# Side-chain swaps in an antibody Fv against a DUF4189 protein

The target was a DUF4189 domain-containing protein from *Bradyrhizobium* sp.

Target sequence: MKRIFAIAVLALFGSNGAFAKEITVKSWCPMTKASGIGKGATLEVARELAIKKCLANGGLSSCCPKFTRQI

Starting Fv, numbered sequentially along each chain: VH: QVQLVQSGAEVKKPGASVKVSCKASGYTFTDDDMNWVRQAPGQGLEWIGVIVPLLDTTWLDQKFKDRVTITVDKSTSTAYMELSSLRSEDTAVYYCARQDKEHDVFDYWGQGTLVTVSS VL: EIVLTQSPATLSLSPGERATLSCRASESLLFEGIIFLNWFQQKPGQPPKLLIHAASTLASGVPSRFSGSGSGTDFTLTISSLEPEDFAVYFCQQNLIVPFTFGGGTKVEIK

This is the structural model for those sequences.
């Protein structure tokens, strides 16, 4: 769902010129003190990658998605 | 509806090991974390550890670190807790509890598995 | 690790009375606007049942006679008018940081 929406939005912007800047998101888990950084063309992509990295670094499913911030 | 069904009661001798299973249904097993909690007879609740089923990563209370292994089998949506070098003090009811990712709460619990350690 | 201290250990009351249960944390349970304090009810032979999360939010299906309050380190569970099914043991729990910990419990019993 998010990828389909992001692809549609990216296609509209790509048709009209400038590409979106690379967006960086940090995800972190206070419960285990893990964190991760994700980068992507949209906030949604960057956030999802940050969450996956947070989990891979020892975060929990109950914290990594909850604590995210664009940096 | 979410359901957690645990394996049956066990009687063990000191020094043995026990492996308790927790079969999950009614949700996507890899979406939420699984915790293990025990309760000695007439006592309070003691957290043992948690597993992230998506990645098989675990966090264990330090008092159990050398004796507890928590694992999952994603193909059967089943979590396991194995406790080794059993002592009489390990006699307790062992629970699995789902920690949902939306509210980070232990919202569903298994029925409990009594493990009795006696000579 | 975060220690949760519950008081009293036992609360002897009659149906219809108001119950007030206390839980104190050794460290603040507030993180980024969220309070990581939960309340559970447990009856003999049953697993714990979630009553309240985030200090004051009732879990689905929990009667409105239950309420929670507090922030930081001091928390209260209140049962406005005890029903016969409310006589049980109540535990607070913190889920801010591993190891997750529980209070020692308050037993609410019939006077």
């Amino acid at each position: 769902m998010k990828r389909i929406f992001a692809i549609a939005v990216l296609a509209l912007f790509g048709s009209n010129g400038a590409f979106a800047k690379e967006i960086t998101v940090k995800s972190w888990c206070p419960m285990t003190k893990a964190s991760g950084i994700g980068k992507g063309a949209t906030l949604e992509v960057a956030r999802e990658l940050a969450i996956k990295k947070c989990l891979a670094n020892g975060g929990l499913s109950s914290c990594c998605p909850k604590f995210t911030r664009q940096i | 509806q979410v359901q957690l069904v645990q394996s049956g009661a066990e009687v063990k001798k000191p020094g043995a090991s026990v492996k308790v299973s927790c079969k999950a249904s009614g949700y996507t097993f890899t979406d939420d974390d699984m915790n293990w909690v025990r309760q000695a007879p007439g006592q309070g609740l003691e957290w043992i550890g948690v597993i992230v089923p998506l990645l098989d990563t675990t966090w264990l209370d330090q008092k159990f670190k050398d004796r507890v292994t928590i694992t999952v089998d994603k193909s059967t949506s089943t979590a396991y807790m194995e406790l080794s070098s059993l002592r009489s003090e390990d006699t307790a009811v062992y629970y699995c509890a789902r920690q949902d990712k939306e509210h980070d709460v232990f919202d569903y619990w298994g029925q409990g598995t009594l493990v009795t350690v006696s000579s | 690790e975060i220690v949760l201290t519950q008081s009293p250990a036992t609360l002897s009351l009659s149906p219809g009375e108001r119950a007030t249960l206390s839980c104190r944390a050794s460290e603040s349970l507030l993180f980024e606007g969220i309070i990581f304090l939960n309340w559970f009810q447990q009856k003999p032979g049953q697993p714990p049942k979630l009553l309240i999360h985030a200090a004051s939010t009732l879990a689905s299906g929990v009667p409105s006679r239950f309420s929670g309050s507090g922030s930081g380190t001091d928390f209260t569970l209140t049962i406005s008018s005890l029903e016969p099914e409310d006589f049980a043991v109540y535990f607070c729990q913190q889920n801010l940081i591993v190891p997750f910990t529980f209070g020692g419990g308050t037993k609410v019993e019939i006077k």

All structures and binding effects here were inferred by computation, not measured.

## Round 1: light-chain Phe31→His/Leu96→Ile

Light-chain Phe31 lay against target Trp28, Pro30 and Phe67, while Leu96 grazed Pro30 and Met31. With both swaps, predicted affinity rose, and the pair was kept. His31 hydrogen-bonded to Trp28 while retaining the other ring contacts, and Ile96 made a backbone hydrogen bond with Met31. Either bond may have helped.

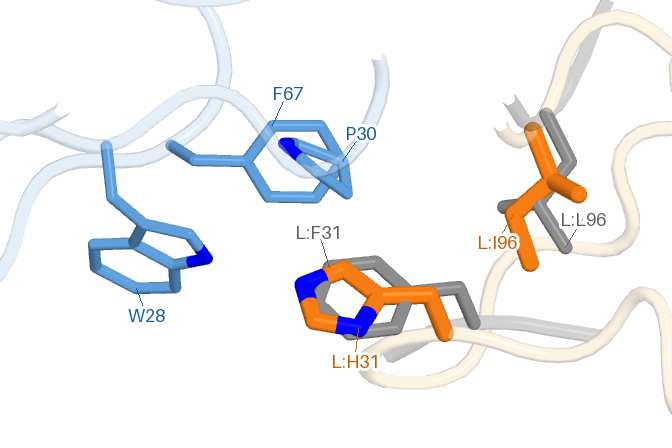
Light-chain Phe31→His/Leu96→Ile near target Trp28, Pro30 and Phe67, with old side chains gray, new ones orange and target residues blue. Here and below, any dashes link polar atoms that lie close in one sampled model; the text goes by what most predictions agree on, which may be fewer bonds.

## Round 2: light-chain Val98→Ile

Light-chain Val98 touched target Thr32 and shared a backbone hydrogen bond with Met31. Against the best design so far, the variant had the predicted advantage and was carried forward. Ile98 kept the bond but added no contact, leaving the gain unexplained.

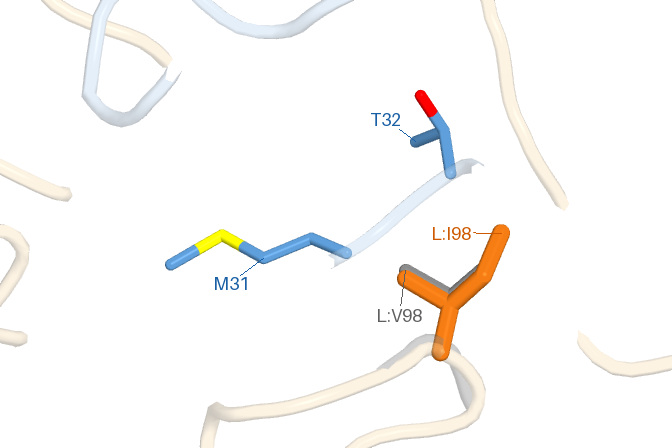
Light-chain Val98→Ile beside target Met31 and Thr32.

## Round 3: heavy-chain Asp31→Glu

Heavy-chain Asp31 only brushed target Ser61. The swap was predicted to be neutral and was not kept. Glu31 remained just as peripheral, so its extra length probably had little to reach.

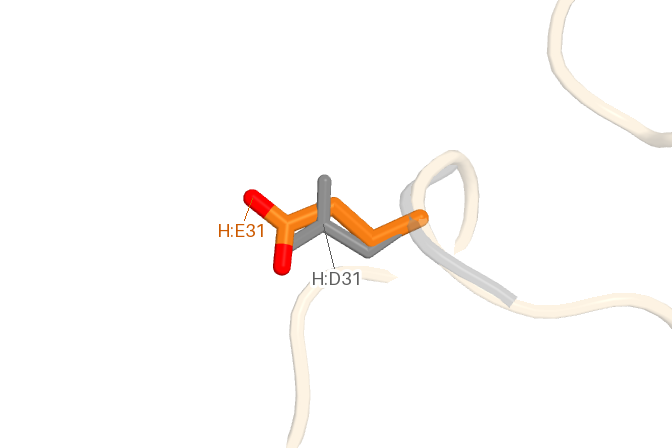
Heavy-chain Asp31→Glu, with no target residue close enough to draw.

## Round 4: light-chain His31→Val

Light-chain His31 hydrogen-bonded to target Trp28 and rested on Pro30 and Phe67. With valine, predicted affinity fell sharply. Only the Pro30 contact survived, suggesting that a ring was needed to reach the target's aromatic residues.

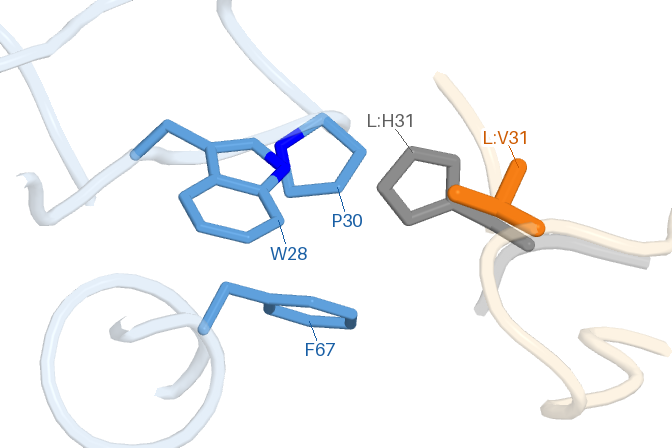
Light-chain His31→Val near target Trp28, Pro30 and Phe67.

## Round 5: light-chain Ile34→Pro

Light-chain Ile34 leaned on target Lys66 and Phe67. In modelled binding, the best design so far kept the advantage. Pro34 touched only Phe67, and light-chain Glu32 lost its contact with that residue. Proline's constrained backbone may have reshaped the loop.

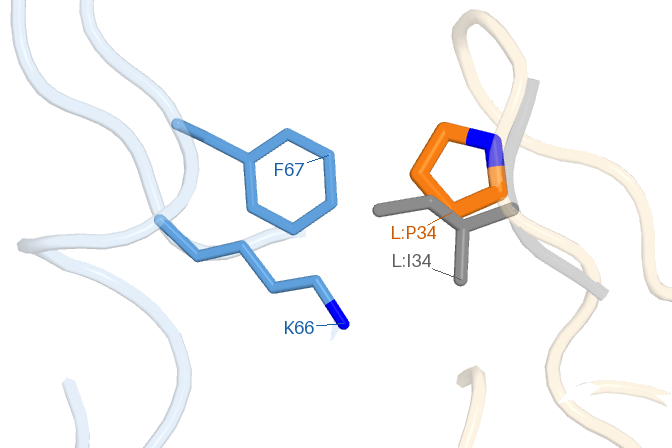
Light-chain Ile34→Pro beside target Lys66 and Phe67.

## Round 6: heavy-chain Asp100→Glu/Asp104→Glu

Heavy-chain Asp100 skimmed target Ser62; Asp104 contacted Met31 and Ser62 and formed a salt bridge with Lys66. The pair was a predicted setback. Glu104 kept the bridge, but heavy-chain Gln99 lost its hydrogen bond to Ser62 and Lys101 its contact with Ser61. Either longer acid could have disturbed the loop.

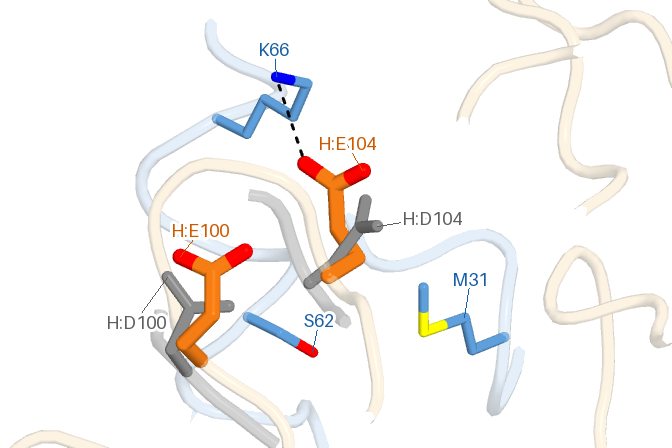
Heavy-chain Asp100→Glu/Asp104→Glu near target Met31, Ser62 and Lys66.

## Round 7: heavy-chain Val50→Tyr

Heavy-chain Val50 made light contact with target Leu60. With tyrosine, expected affinity dropped steeply. No reliable bound structure emerged, perhaps because the large ring had no room beside Leu60.

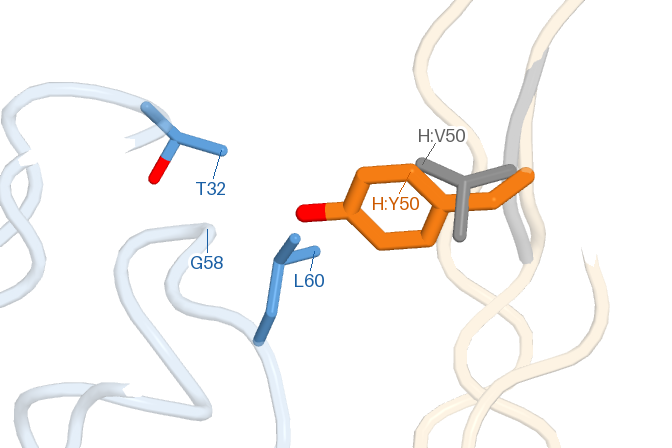
Heavy-chain Val50→Tyr, overlaid on the earlier pose, near target Thr32, Gly58 and Leu60.

## Round 8: light-chain Phe100→Leu

Light-chain Phe100 pressed against target Met31. Predicted binding strongly favored the best design so far. Leu100 hardly reached Met31, and the salt bridge from heavy-chain Asp104 to Lys66 disappeared, although new hydrogen bonds to Ser62 formed. Aromatic rings pair well with methionine, and leucine was probably a poor substitute.

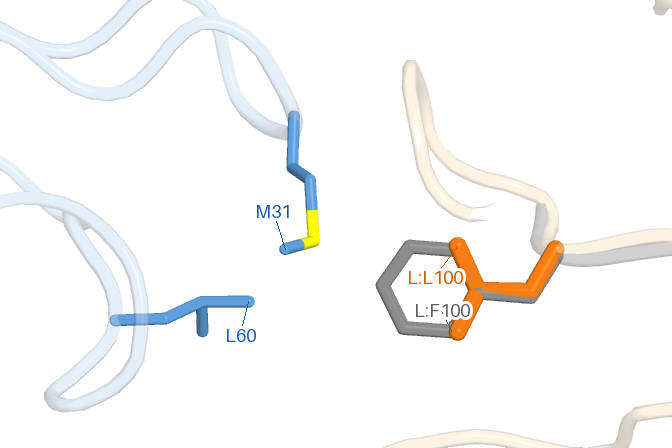
Light-chain Phe100→Leu near target Met31 and Leu60.

## Round 9: heavy-chain Asp104→Met

Heavy-chain Asp104 still touched target Met31 and Ser62 and paired with the charge of Lys66. The swap was a predicted improvement and was adopted. Met104 gave up the salt bridge but nestled against Met31, Ser62, Cys63, Lys66 and Phe67. A flexible, nonpolar side chain apparently gained more by filling this partly hydrophobic space than the charge pair had offered.

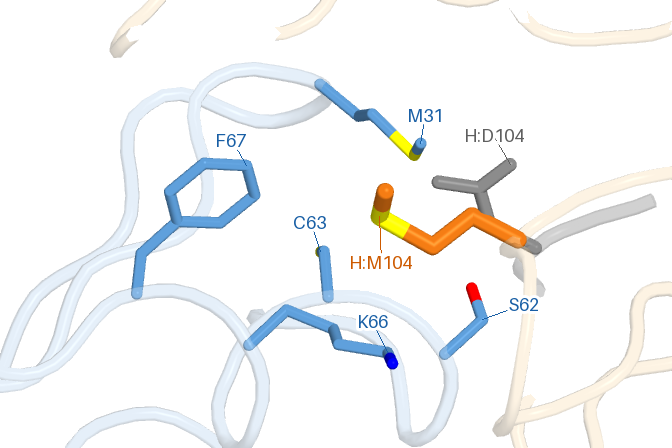
Heavy-chain Asp104→Met among target Met31, Ser62, Cys63, Lys66 and Phe67.

## Round 10: heavy-chain Asp31→Lys

Heavy-chain Asp31 sat at the fringe of target Ser61. With lysine, predicted affinity stayed about where it was, and aspartate was retained. Lys31 made the same faint contact, so charge seemed to matter little here.

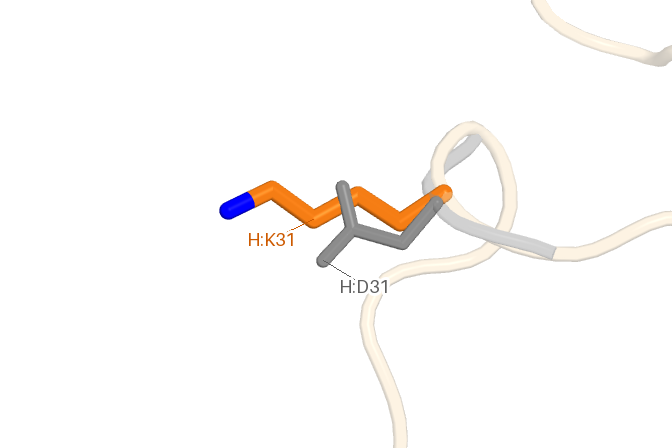
Heavy-chain Asp31→Lys, with no target residue near enough to show.

## Round 11: heavy-chain Val50→Lys

Heavy-chain Val50 now rested against target Leu60. The best design so far held a large predicted advantage. As with tyrosine, the variant could not be placed reliably. Both replacements were longer and more polar than valine, plausibly a poor fit for a tight spot beside a leucine.

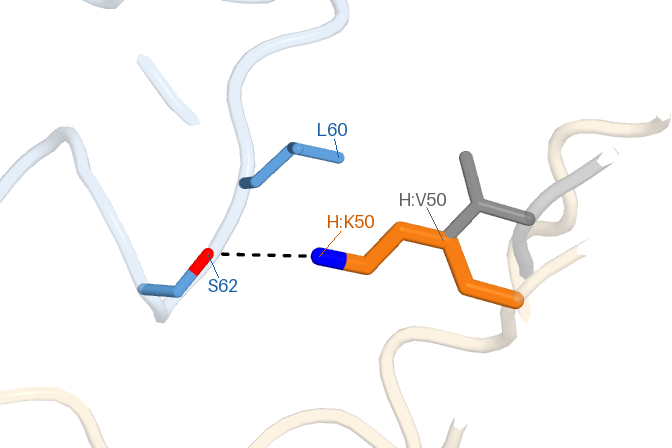
Heavy-chain Val50→Lys near target Leu60 and Ser62.

## Round 12: heavy-chain Met104→Asn/light-chain Phe36→Val

Heavy-chain Met104 contacted target Met31, Ser62, Cys63, Lys66 and Phe67, and light-chain Phe36 also covered Met31 and Phe67. The pair was a major predicted setback. Asn104 hydrogen-bonded to Ser62 but lost Cys63, Lys66 and Phe67, while Val36 made no lasting contact. Heavy-chain Asp33 also lost its bonds to Ser62. Reduced nonpolar packing was a likely cause, though the swaps' shares could not be separated.

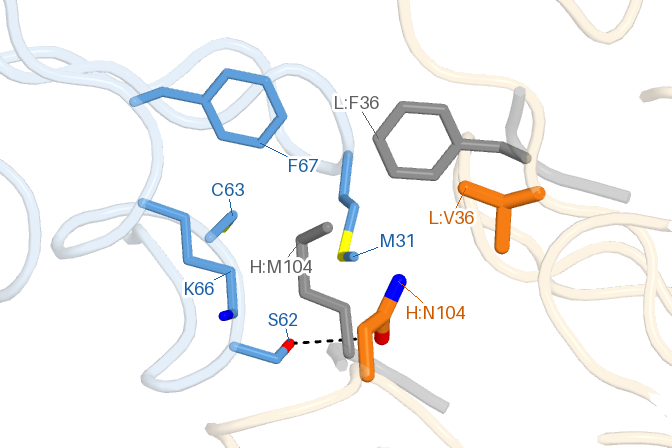
Heavy-chain Met104→Asn/light-chain Phe36→Val around target Met31, Ser62, Cys63, Lys66 and Phe67.

## Round 13: light-chain Asn95→Gly/Phe100→Glu

Light-chain Asn95 lay just within reach of target Met31, and Phe100 sat firmly against it. With these swaps, computed affinity fell. Gly95 stayed marginal and Glu100 still touched Met31, but light-chain Phe36 lost that contact. Trading a ring for a charge beside methionine may have hurt, as may glycine's flexibility.

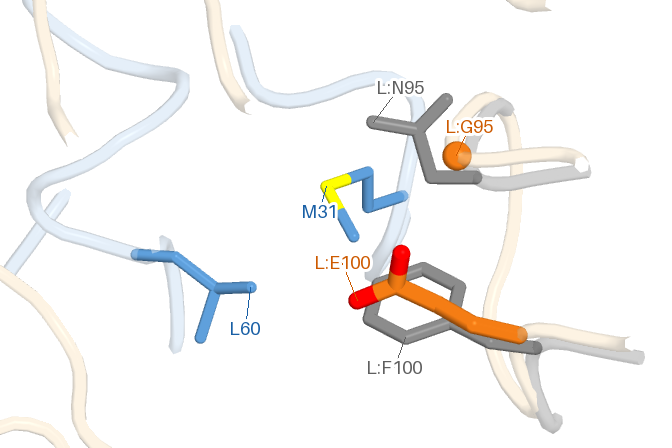
Light-chain Asn95→Gly/Phe100→Glu near target Met31 and Leu60.

## Round 14: heavy-chain Glu102→Leu

Heavy-chain Glu102 hydrogen-bonded to target Lys66 through its own backbone. The variant roughly tied with the best design so far in predicted binding and was set aside. Leu102 made the same bond, which probably explained why the side chain mattered little.

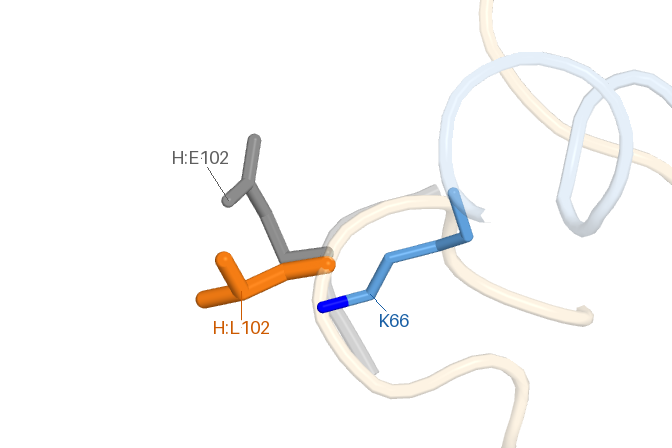
Heavy-chain Glu102→Leu beside target Lys66.

## Round 15: heavy-chain Asp31→Asn/light-chain Ile98→Phe

Heavy-chain Asp31 grazed target Ser61; light-chain Ile98 bonded to the Met31 backbone and touched Thr32. The combination was a large predicted setback. Asn31 stayed peripheral. Phe98 kept the old contacts and added packing against Met31 and Leu60, while heavy-chain Met104 lost Cys63. Given the earlier tolerance at heavy-chain position 31, crowding by Phe98 was the likelier cause, although it was never tested alone.

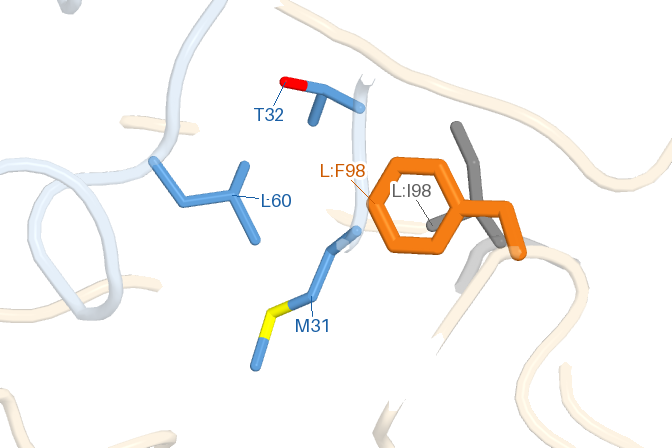
Light-chain Ile98→Phe near target Met31, Thr32 and Leu60.

## Round 16: heavy-chain Asp33→Tyr

Heavy-chain Asp33 touched target Leu60 and Ser61 and hydrogen-bonded to the backbones and side chains of Ser61 and Ser62. With tyrosine, predicted affinity plunged, and no dependable complex was obtained. A bulky ring presumably could not reproduce the compact carboxylate's hold on this loop.

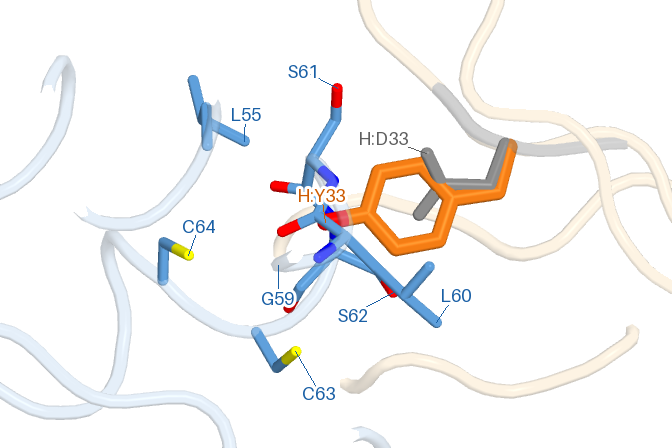
Heavy-chain Asp33→Tyr, overlaid on the earlier pose, near target Leu60, Ser61, Ser62 and Cys63.

## What this target wants from a binder

The best design overall came from round 9 and carried light-chain Phe31→His/Leu96→Ile/Val98→Ile and heavy-chain Asp104→Met. It was predicted to bind far better than the starting Fv, with a confidently modelled interface.

Final sequence: VH: QVQLVQSGAEVKKPGASVKVSCKASGYTFTDDDMNWVRQAPGQGLEWIGVIVPLLDTTWLDQKFKDRVTITVDKSTSTAYMELSSLRSEDTAVYYCARQDKEHMVFDYWGQGTLVTVSS VL: EIVLTQSPATLSLSPGERATLSCRASESLLHEGIIFLNWFQQKPGQPPKLLIHAASTLASGVPSRFSGSGSGTDFTLTISSLEPEDFAVYFCQQNIIIPFTFGGGTKVEIK

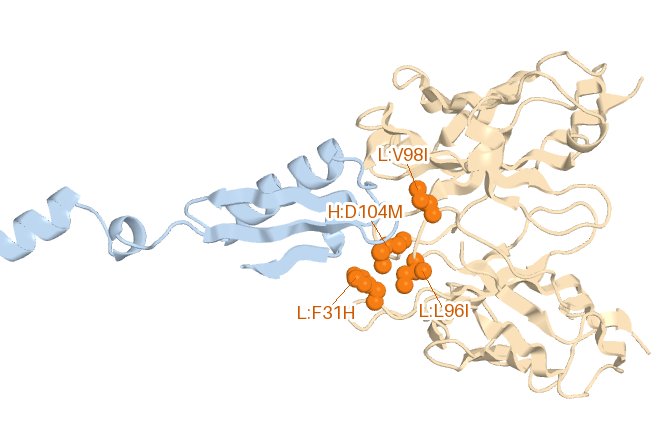
The final complex, with the target pale blue, the binder pale orange and the changed side chains as orange spheres.

The predictions favored nonpolar cover for target Met31 and Phe67: methionine at heavy-chain 104, rings at light-chain 36 and 100, and isoleucine at light-chain 34. Light-chain 31 suited a ring, with histidine also able to hydrogen-bond to target Trp28. Isoleucines at light-chain 96 and 98 held the Met31 backbone through their own backbones.

Along the target's Leu60–Ser62 loop, the models favored compact side chains: aspartate at heavy-chain 33 for the serines and valine at heavy-chain 50 for the leucine. Heavy-chain 31 and 102 tolerated the swaps tried alone but gained nothing.

The predictions argued against enlarging heavy-chain 33 or 50, removing the light-chain rings, placing proline at light-chain 34 and, less certainly, putting an aromatic residue at light-chain 98.